# Reading a nanobody interface, variant by variant

The target is a DUF7674 domain-containing protein from Nocardioides.

Target sequence: MTVEADLTNRLVSEASELKLLLDAHLEDQEGEILPYLFMGDVASWLDEQSRKQPERASAIARWLEGEFAEGDFDVRNLIDVGIVEMLPALPDGAPVLDLLGPELRARAEVAGLMS

Starting nanobody, numbered sequentially along the chain: EVQLVESGGGVVQPGGSLRLSCAASGFTFKYANLYWYRQAAGIERELIASINYKGATRYVDSVKGRFTISRDNSENTMYLQMNSLRAEDTGLYYCAAADMSNPYDSSRDGDYYWGQGTLVTVSS

Backbone model:
Amino acid sequence: MTVEADLTNRLVSEASELKLLLDAHLEDQEGEILPYLFMGDVASWLDEQSRKQPERASAIARWLEGEFAEGDFDVRNLIDVGIVEMLPALPDGAPVLDLLGPELRARAEVAGLMS
Amino acid sequence: EVQLVESGGGVVQPGGSLRLSCAASGFTFKYANLYWYRQAAGIERELIASINYKGATRYVDSVKGRFTISRDNSENTMYLQMNSLRAEDTGLYYCAAADMSNPYDSSRDGDYYWGQGTLVTVSS
Repeated sequence: MTVEADLTNRLVSEASELKLLLDAHLEDQEGEILPYLFMGDVASWLDEQSRKQPERASAIARWLEGEFAEGDFDVRNLIDVGIVEMLPALPDGAPVLDLLGPELRARAEVAGLMS
Repeated sequence: EVQLVESGGGVVQPGGSLRLSCAASGFTFKYANLYWYRQAAGIERELIASINYKGATRYVDSVKGRFTISRDNSENTMYLQMNSLRAEDTGLYYCAAADMSNPYDSSRDGDYYWGQGTLVTVSS
């Protein structure tokens, strides 16, 4: 199992709400996990939850921060490029961007989301 | 073979407009994040605009309100509409792409596919 597939499975275990997103992704991609595409759907979901269920969104953002902080290059790249880069920029992204921990916030600044 | 081909550059007066195109082939365009960079003489390439594969757009402050990035997935083409051009917009404009359906090649650190550039000159 690749590091990217492992992180995907651990994220869905942490946030069982994402199981429907993963099932839809597998249907769209003929049974394959394409981790960077799936994480784009996670980014959209997280943005939506930052407005609807902010405590839940905050918990998932903290989980992602922890995985990023402790992860190898592949884990960090999947979270950075697959999720953070796919978040909405300010001003529309203010709710979800406010939930990011310090390392992921720094990545959002590099991606131009905070300007 | 991956190709990105920019076109639409030229000479224009300050306040004028140009529309750049980037025709793409050899990768899954609909799943690509797409970027415009520009390079003035003696300066590093700078990102000026992007559009991700979900259609969200981003701009640096110096072009916001004047430039509009767009994409046409049916034609595998990205565009940059540049209005209210200024002398400081002069430079070589590059398109770049990152194919997000690639499980290992999605990187912010310069693993993009790149075009050869199209020159924009804004002169009074």

All structures and binding effects here are computed predictions, not measurements.

## 1. N33S/Y53G/R58K

In the binder, N33 grazes target M86, Y53 rests against target L37 and M86, and R58 reaches target L87 and L113. What happens when all three shrink?

Result: Binding is predicted to weaken greatly. No reliable pose emerges, so contacts cannot apportion the blame.

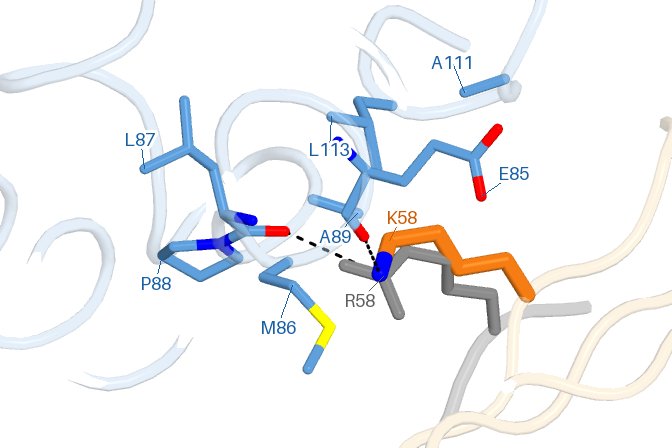
R58K near target E85, L87 and L113, with the old side chain gray, the new one orange and target residues blue. These views use one predicted model apiece and draw its polar contacts as dashes; only those that persist from model to model count as bonds in the text.

## 2. Y53S

Besides covering target L37 and M86, Y53 in CDR2 hydrogen-bonds to the L37 backbone. How does a small serine compare?

Result: The replacement is predicted to weaken binding. Serine only brushes M86, suggesting that a hydroxyl is of little use without the ring's reach and surface.

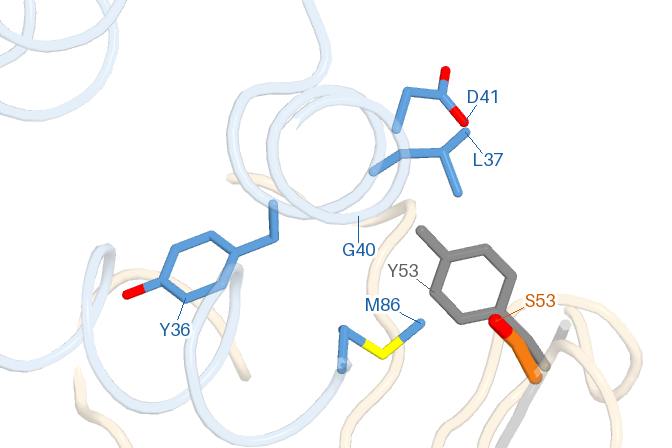
Y53S beside target L37 and M86.

## 3. Y53V

What about hydrophobic valine where binder Y53 meets target L37 and M86?

Result: This variant is also predicted to weaken binding. Valine touches L37 but loses M86 and the hydrogen bond, probably because it is too short to span the patch.

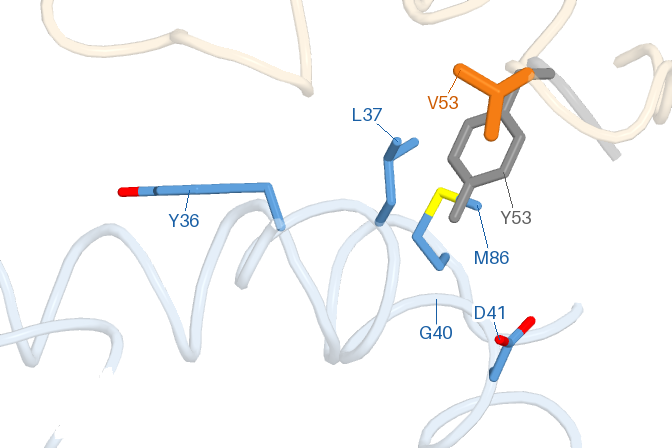
Y53V with target L37, G40 and M86.

## 4. N33S

N33, in the binder's CDR1, has only a glancing contact with target M86. What does serine do here on its own?

Result: Predicted binding weakens. Serine grazes M86 too, so the contacts leave the difference unexplained.

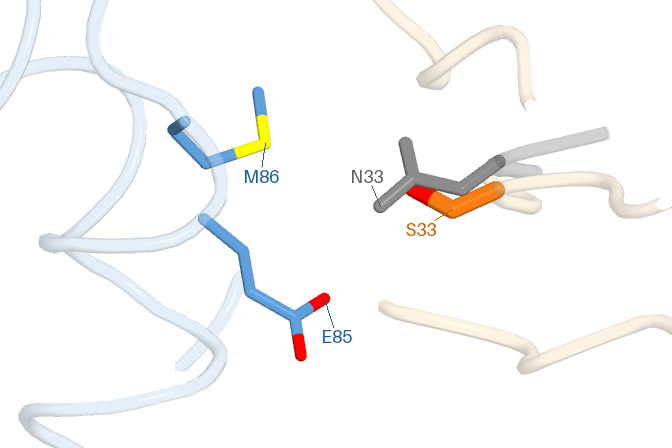
N33S near target E85 and M86.

## 5. Y53M/R58W

Binder Y53 spans target L37 and M86, while R58 hydrogen-bonds to the target's L87 backbone and leans on L113. How do methionine and tryptophan fare?

Result: The pair is predicted to weaken binding sharply, and it yields no dependable pose. Losing both the tyrosine ring and arginine's hydrogen-bond donors may be responsible.

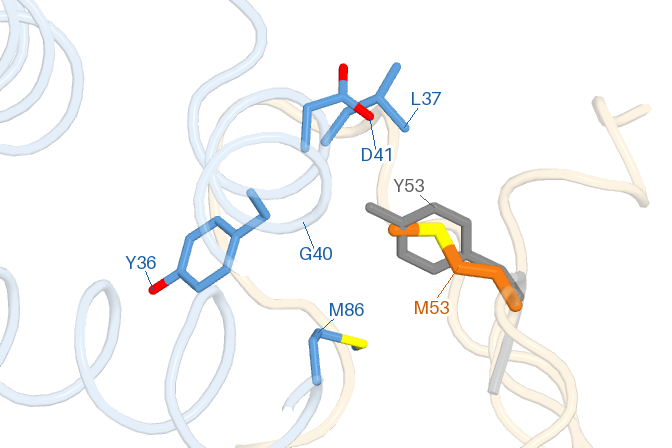
Y53M alongside target L37 and M86.

## 6. P103R/Y112R

In the binder's CDR3, P103 skims target E4 and Y112 has no lasting contact. What do two arginines change?

Result: They are predicted to strengthen binding, and this variant becomes the parent sequence. R103 forms a salt bridge with target E32 and lies against L34, while R112 pairs with target E85. Binder M100 also gains a backbone hydrogen bond to target L37. Charge complementarity probably helps, though this variant cannot separate the two replacements.

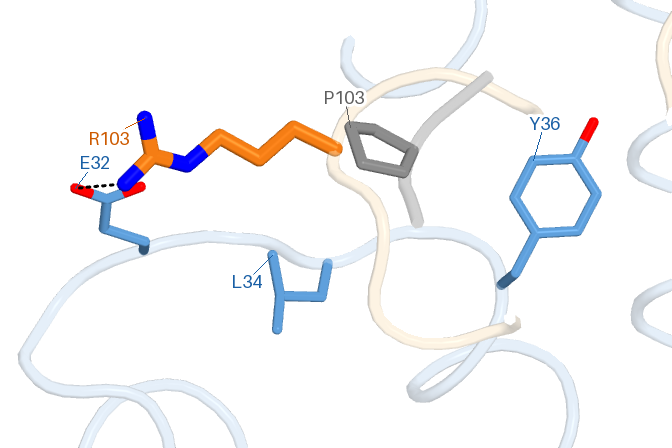
P103R with target E32, L34 and Y36.

## 7. N52Y/R58W/D109V

Binder N52 sits against target M86, R58 now hydrogen-bonds to the target backbone at E85 and L87, and D109 has no steady partner. What follows from two aromatics and a valine?

Result: Binding is predicted to be much weaker. Y52 contacts E85 and M86, but W58 trades arginine's bonds for one to the backbone of target G112, and binder K64 loses its bond to target S115. The larger rings may disrupt a polar network.

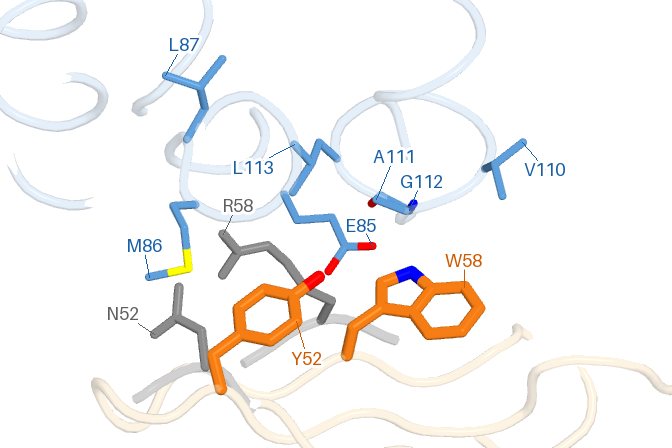
R58W and N52Y among target E85, M86, L87 and G112.

## 8. Y35F

Binder Y35 lies against target E85 and hydrogen-bonds to it. What is the effect of removing just its hydroxyl?

Result: The change is predicted to weaken binding. Phenylalanine makes no steady contact, and the bond between binder M100 and target L37 disappears. The hydroxyl probably ties this ring to the acidic E85.

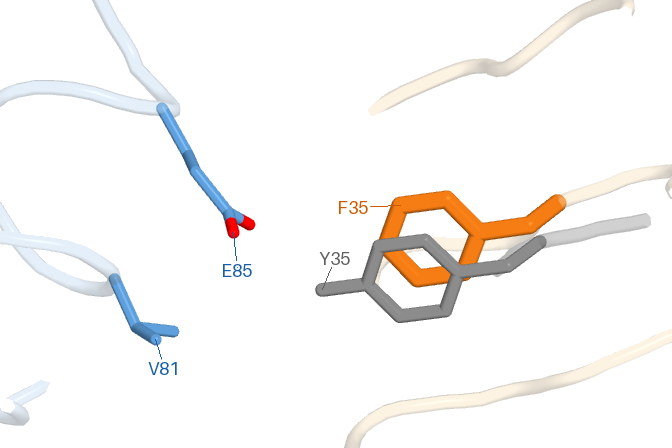
Y35F near target V81 and E85.

## 9. R58E/Y104N

Binder R58 bonds to the backbone of target E85 and L87, and binder Y104 touches target T2. How does a charge reversal perform alongside a smaller polar residue?

Result: Weaker binding is predicted. E58 still meets target L113 but loses the hydrogen bonds, as expected of a side chain that cannot donate to carbonyls. N104 lets go of T2, so either loss could contribute.

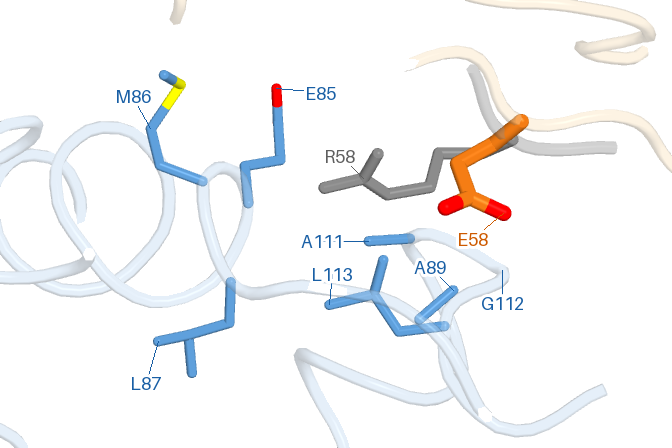
R58E beside target E85, L87 and L113.

## 10. D111G

D111 in the binder's CDR3 makes no persistent target contact. What if its side chain goes altogether?

Result: Glycine is predicted to strengthen binding and joins the parent sequence. It lightly touches target F73 and N77, while binder M100 gains contact with target M86. Removing a charge or freeing the backbone may let the loop settle closer.

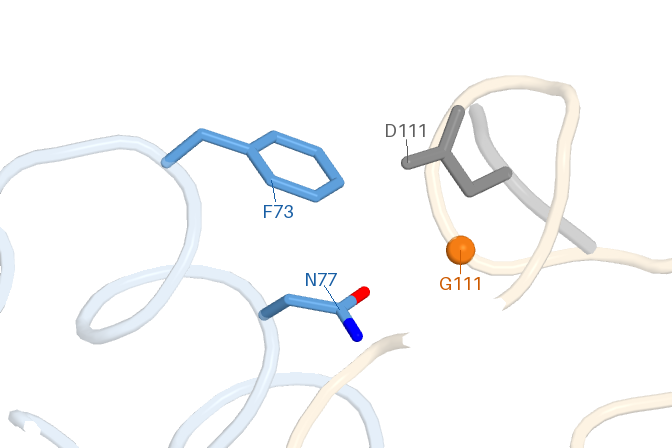
D111G near target F73 and N77, with the old binder laid onto the new pose.

## 11. Y59L/R112H

Binder Y59 brushes target G112 and S115, and binder R112 forms a salt bridge with target E85. How do leucine and histidine compare?

Result: Together they are predicted to weaken binding. L59 keeps the light contacts, but H112 has no steady partner. The lost salt bridge is the likelier cause, despite new hydrogen bonds from binder Y53 and K54.

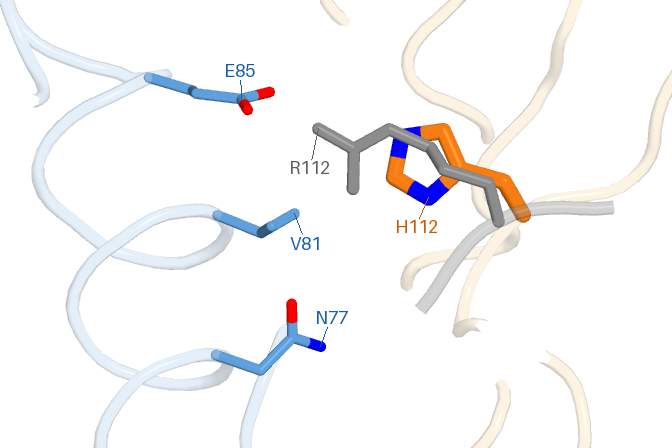
R112H with target N77, V81 and E85.

## 12. N33M/R58H/M100R

Binder N33 now hydrogen-bonds to target E85, R58 holds the neighboring backbone, and M100 nestles among target Y36, V81 and M86. What comes of replacing all three?

Result: Predicted binding falls steeply, with no trustworthy pose. Placing a charge in M100's hydrophobic surroundings could be costly, as could losing the bonds around E85.

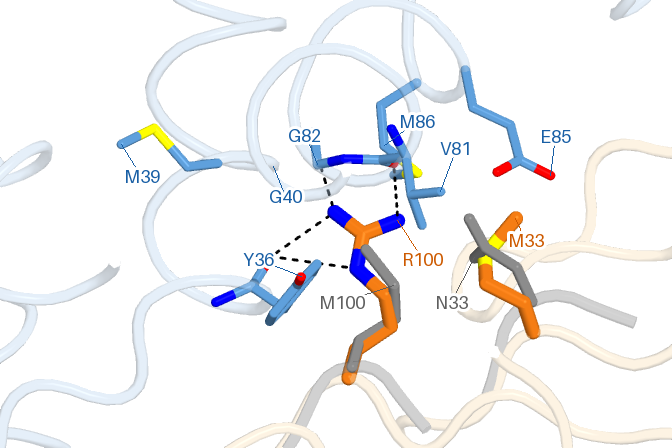
M100R and N33M among target Y36, V81, E85 and M86.

## 13. R103S

Binder R103 pairs with target E32. What happens with a short, neutral serine?

Result: Predicted binding is essentially unchanged, and the parent sequence keeps R103. The salt bridge vanishes, while binder S107 picks up target F73. This bridge seems dispensable, hinting that R112 is the more useful arginine from variant 6.

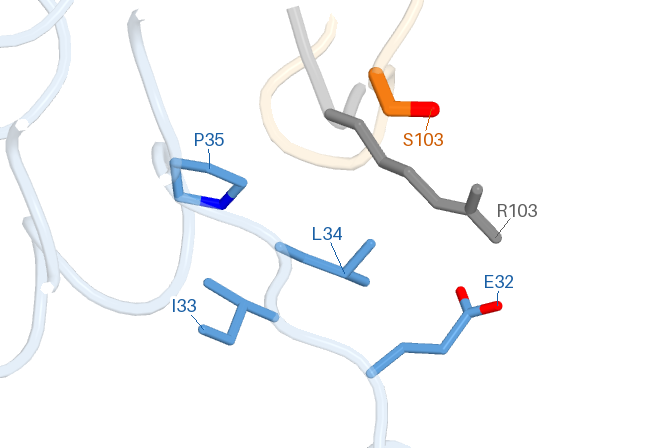
R103S near target E32 and L34.

## 14. N102M/Y104V/D105I

In CDR3, N102 grazes target P35 and Y36, and Y104 skims target T2, E4 and Y36. Binder D105 makes a backbone hydrogen bond to E4 but lies near the like-charged target D74. How does a more hydrophobic stretch behave?

Result: This variant is predicted to strengthen binding and becomes the parent sequence. M102 remains peripheral, V104 settles against T2 and E4, and I105 meets Y36. Elsewhere, binder D61, S107 and R112 gain contacts with target S115, F73 and N77, respectively. Less repulsion and closer packing probably help, though no single replacement can take the credit.

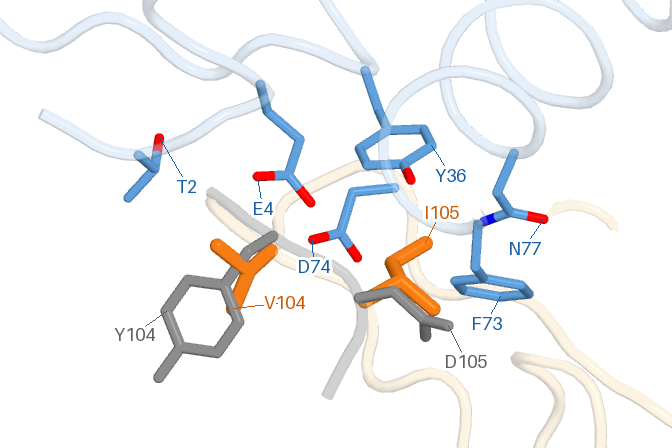
D105I and Y104V with target T2, E4, Y36 and D74.

## 15. R58K/I105V

Binder R58 bonds to the backbone of target E85 and L87, while I105 rests on target Y36. What do two conservative replacements do?

Result: They are predicted to weaken binding. V105 still touches Y36, but K58 misses L87, and binder N52 and R112 lose hydrogen bonds. Lysine's charge may not substitute for arginine's branched head, although valine could share the blame.

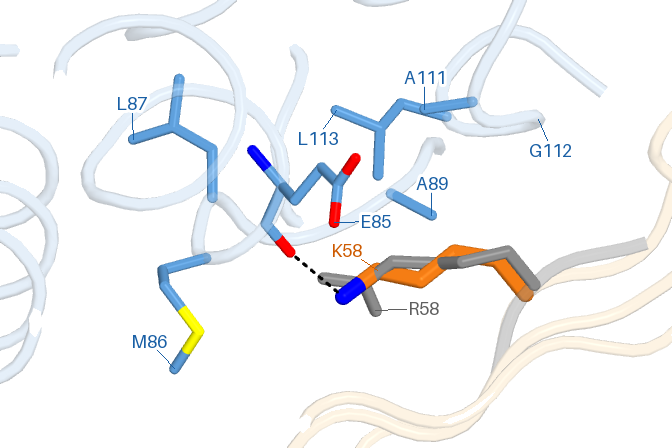
R58K beside target E85, L87, G112 and L113.

## 16. I105V/G111S

Binder I105 contacts target Y36, and G111 just reaches target F73. What if the first shrinks and the second grows?

Result: A large weakening is predicted. V105 retains Y36, but binder S111 and S107 lose F73, and contacts with target T2 and S115 are also lost. The loop may need glycine's compactness or flexibility, though neither replacement is tested alone.

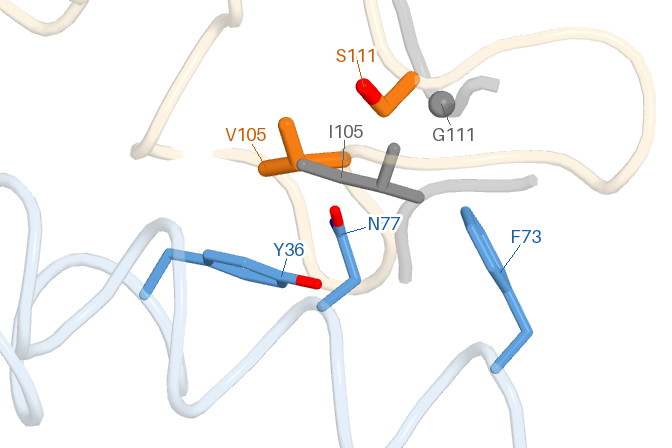
I105V and G111S near target Y36, F73 and N77.

## 17. N52R/Y53R

Binder N52 bonds to the backbone of target E85 and touches M86, while Y53 covers target L37 and M86. How do arginines suit these positions?

Result: They are predicted to weaken binding severely, and no convincing pose forms. Two long, charged side chains probably fit poorly on this hydrophobic patch.

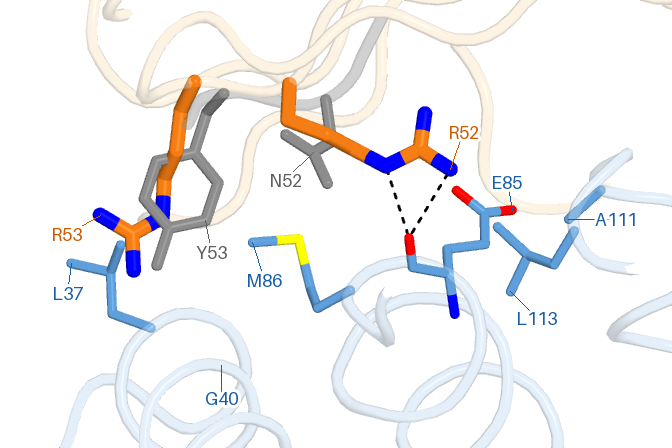
N52R and Y53R with target L37, E85 and M86.

## What this target wants from a binder

Variant 14 is the best overall, carrying N102M/P103R/Y104V/D105I/D111G/Y112R. Its interface is confidently modelled, and it is predicted to bind far more strongly than the start.

Final sequence: EVQLVESGGGVVQPGGSLRLSCAASGFTFKYANLYWYRQAAGIERELIASINYKGATRYVDSVKGRFTISRDNSENTMYLQMNSLRAEDTGLYYCAAADMSMRVISSRDGGRYWGQGTLVTVSS

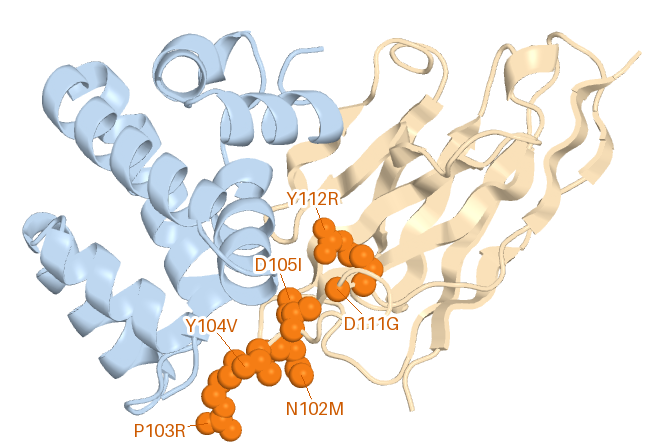
The final complex, with the target pale blue, the binder pale orange and side chains that differ from the start as orange spheres.

The predictions favor hydrophobic cover for target Y36, L37, V81 and M86, supplied chiefly by the binder's aromatic Y53 and flexible M100. Around target E85 they favor polar partners: binder N33 and Y35 as hydrogen-bond donors, R112 for a salt bridge, and N52 and R58 for the target's backbone.

In the binder's CDR3, they favor glycine at 111 and hydrophobic residues at 102, 104 and 105 as a group, while the charge at 103 appears optional. They argue against shrinking Y53, shortening N33 or removing the Y35 hydroxyl. Combined replacements also suggest keeping arginine at 58, keeping new charges off the hydrophobic patch, and avoiding an acidic side chain beside target D74.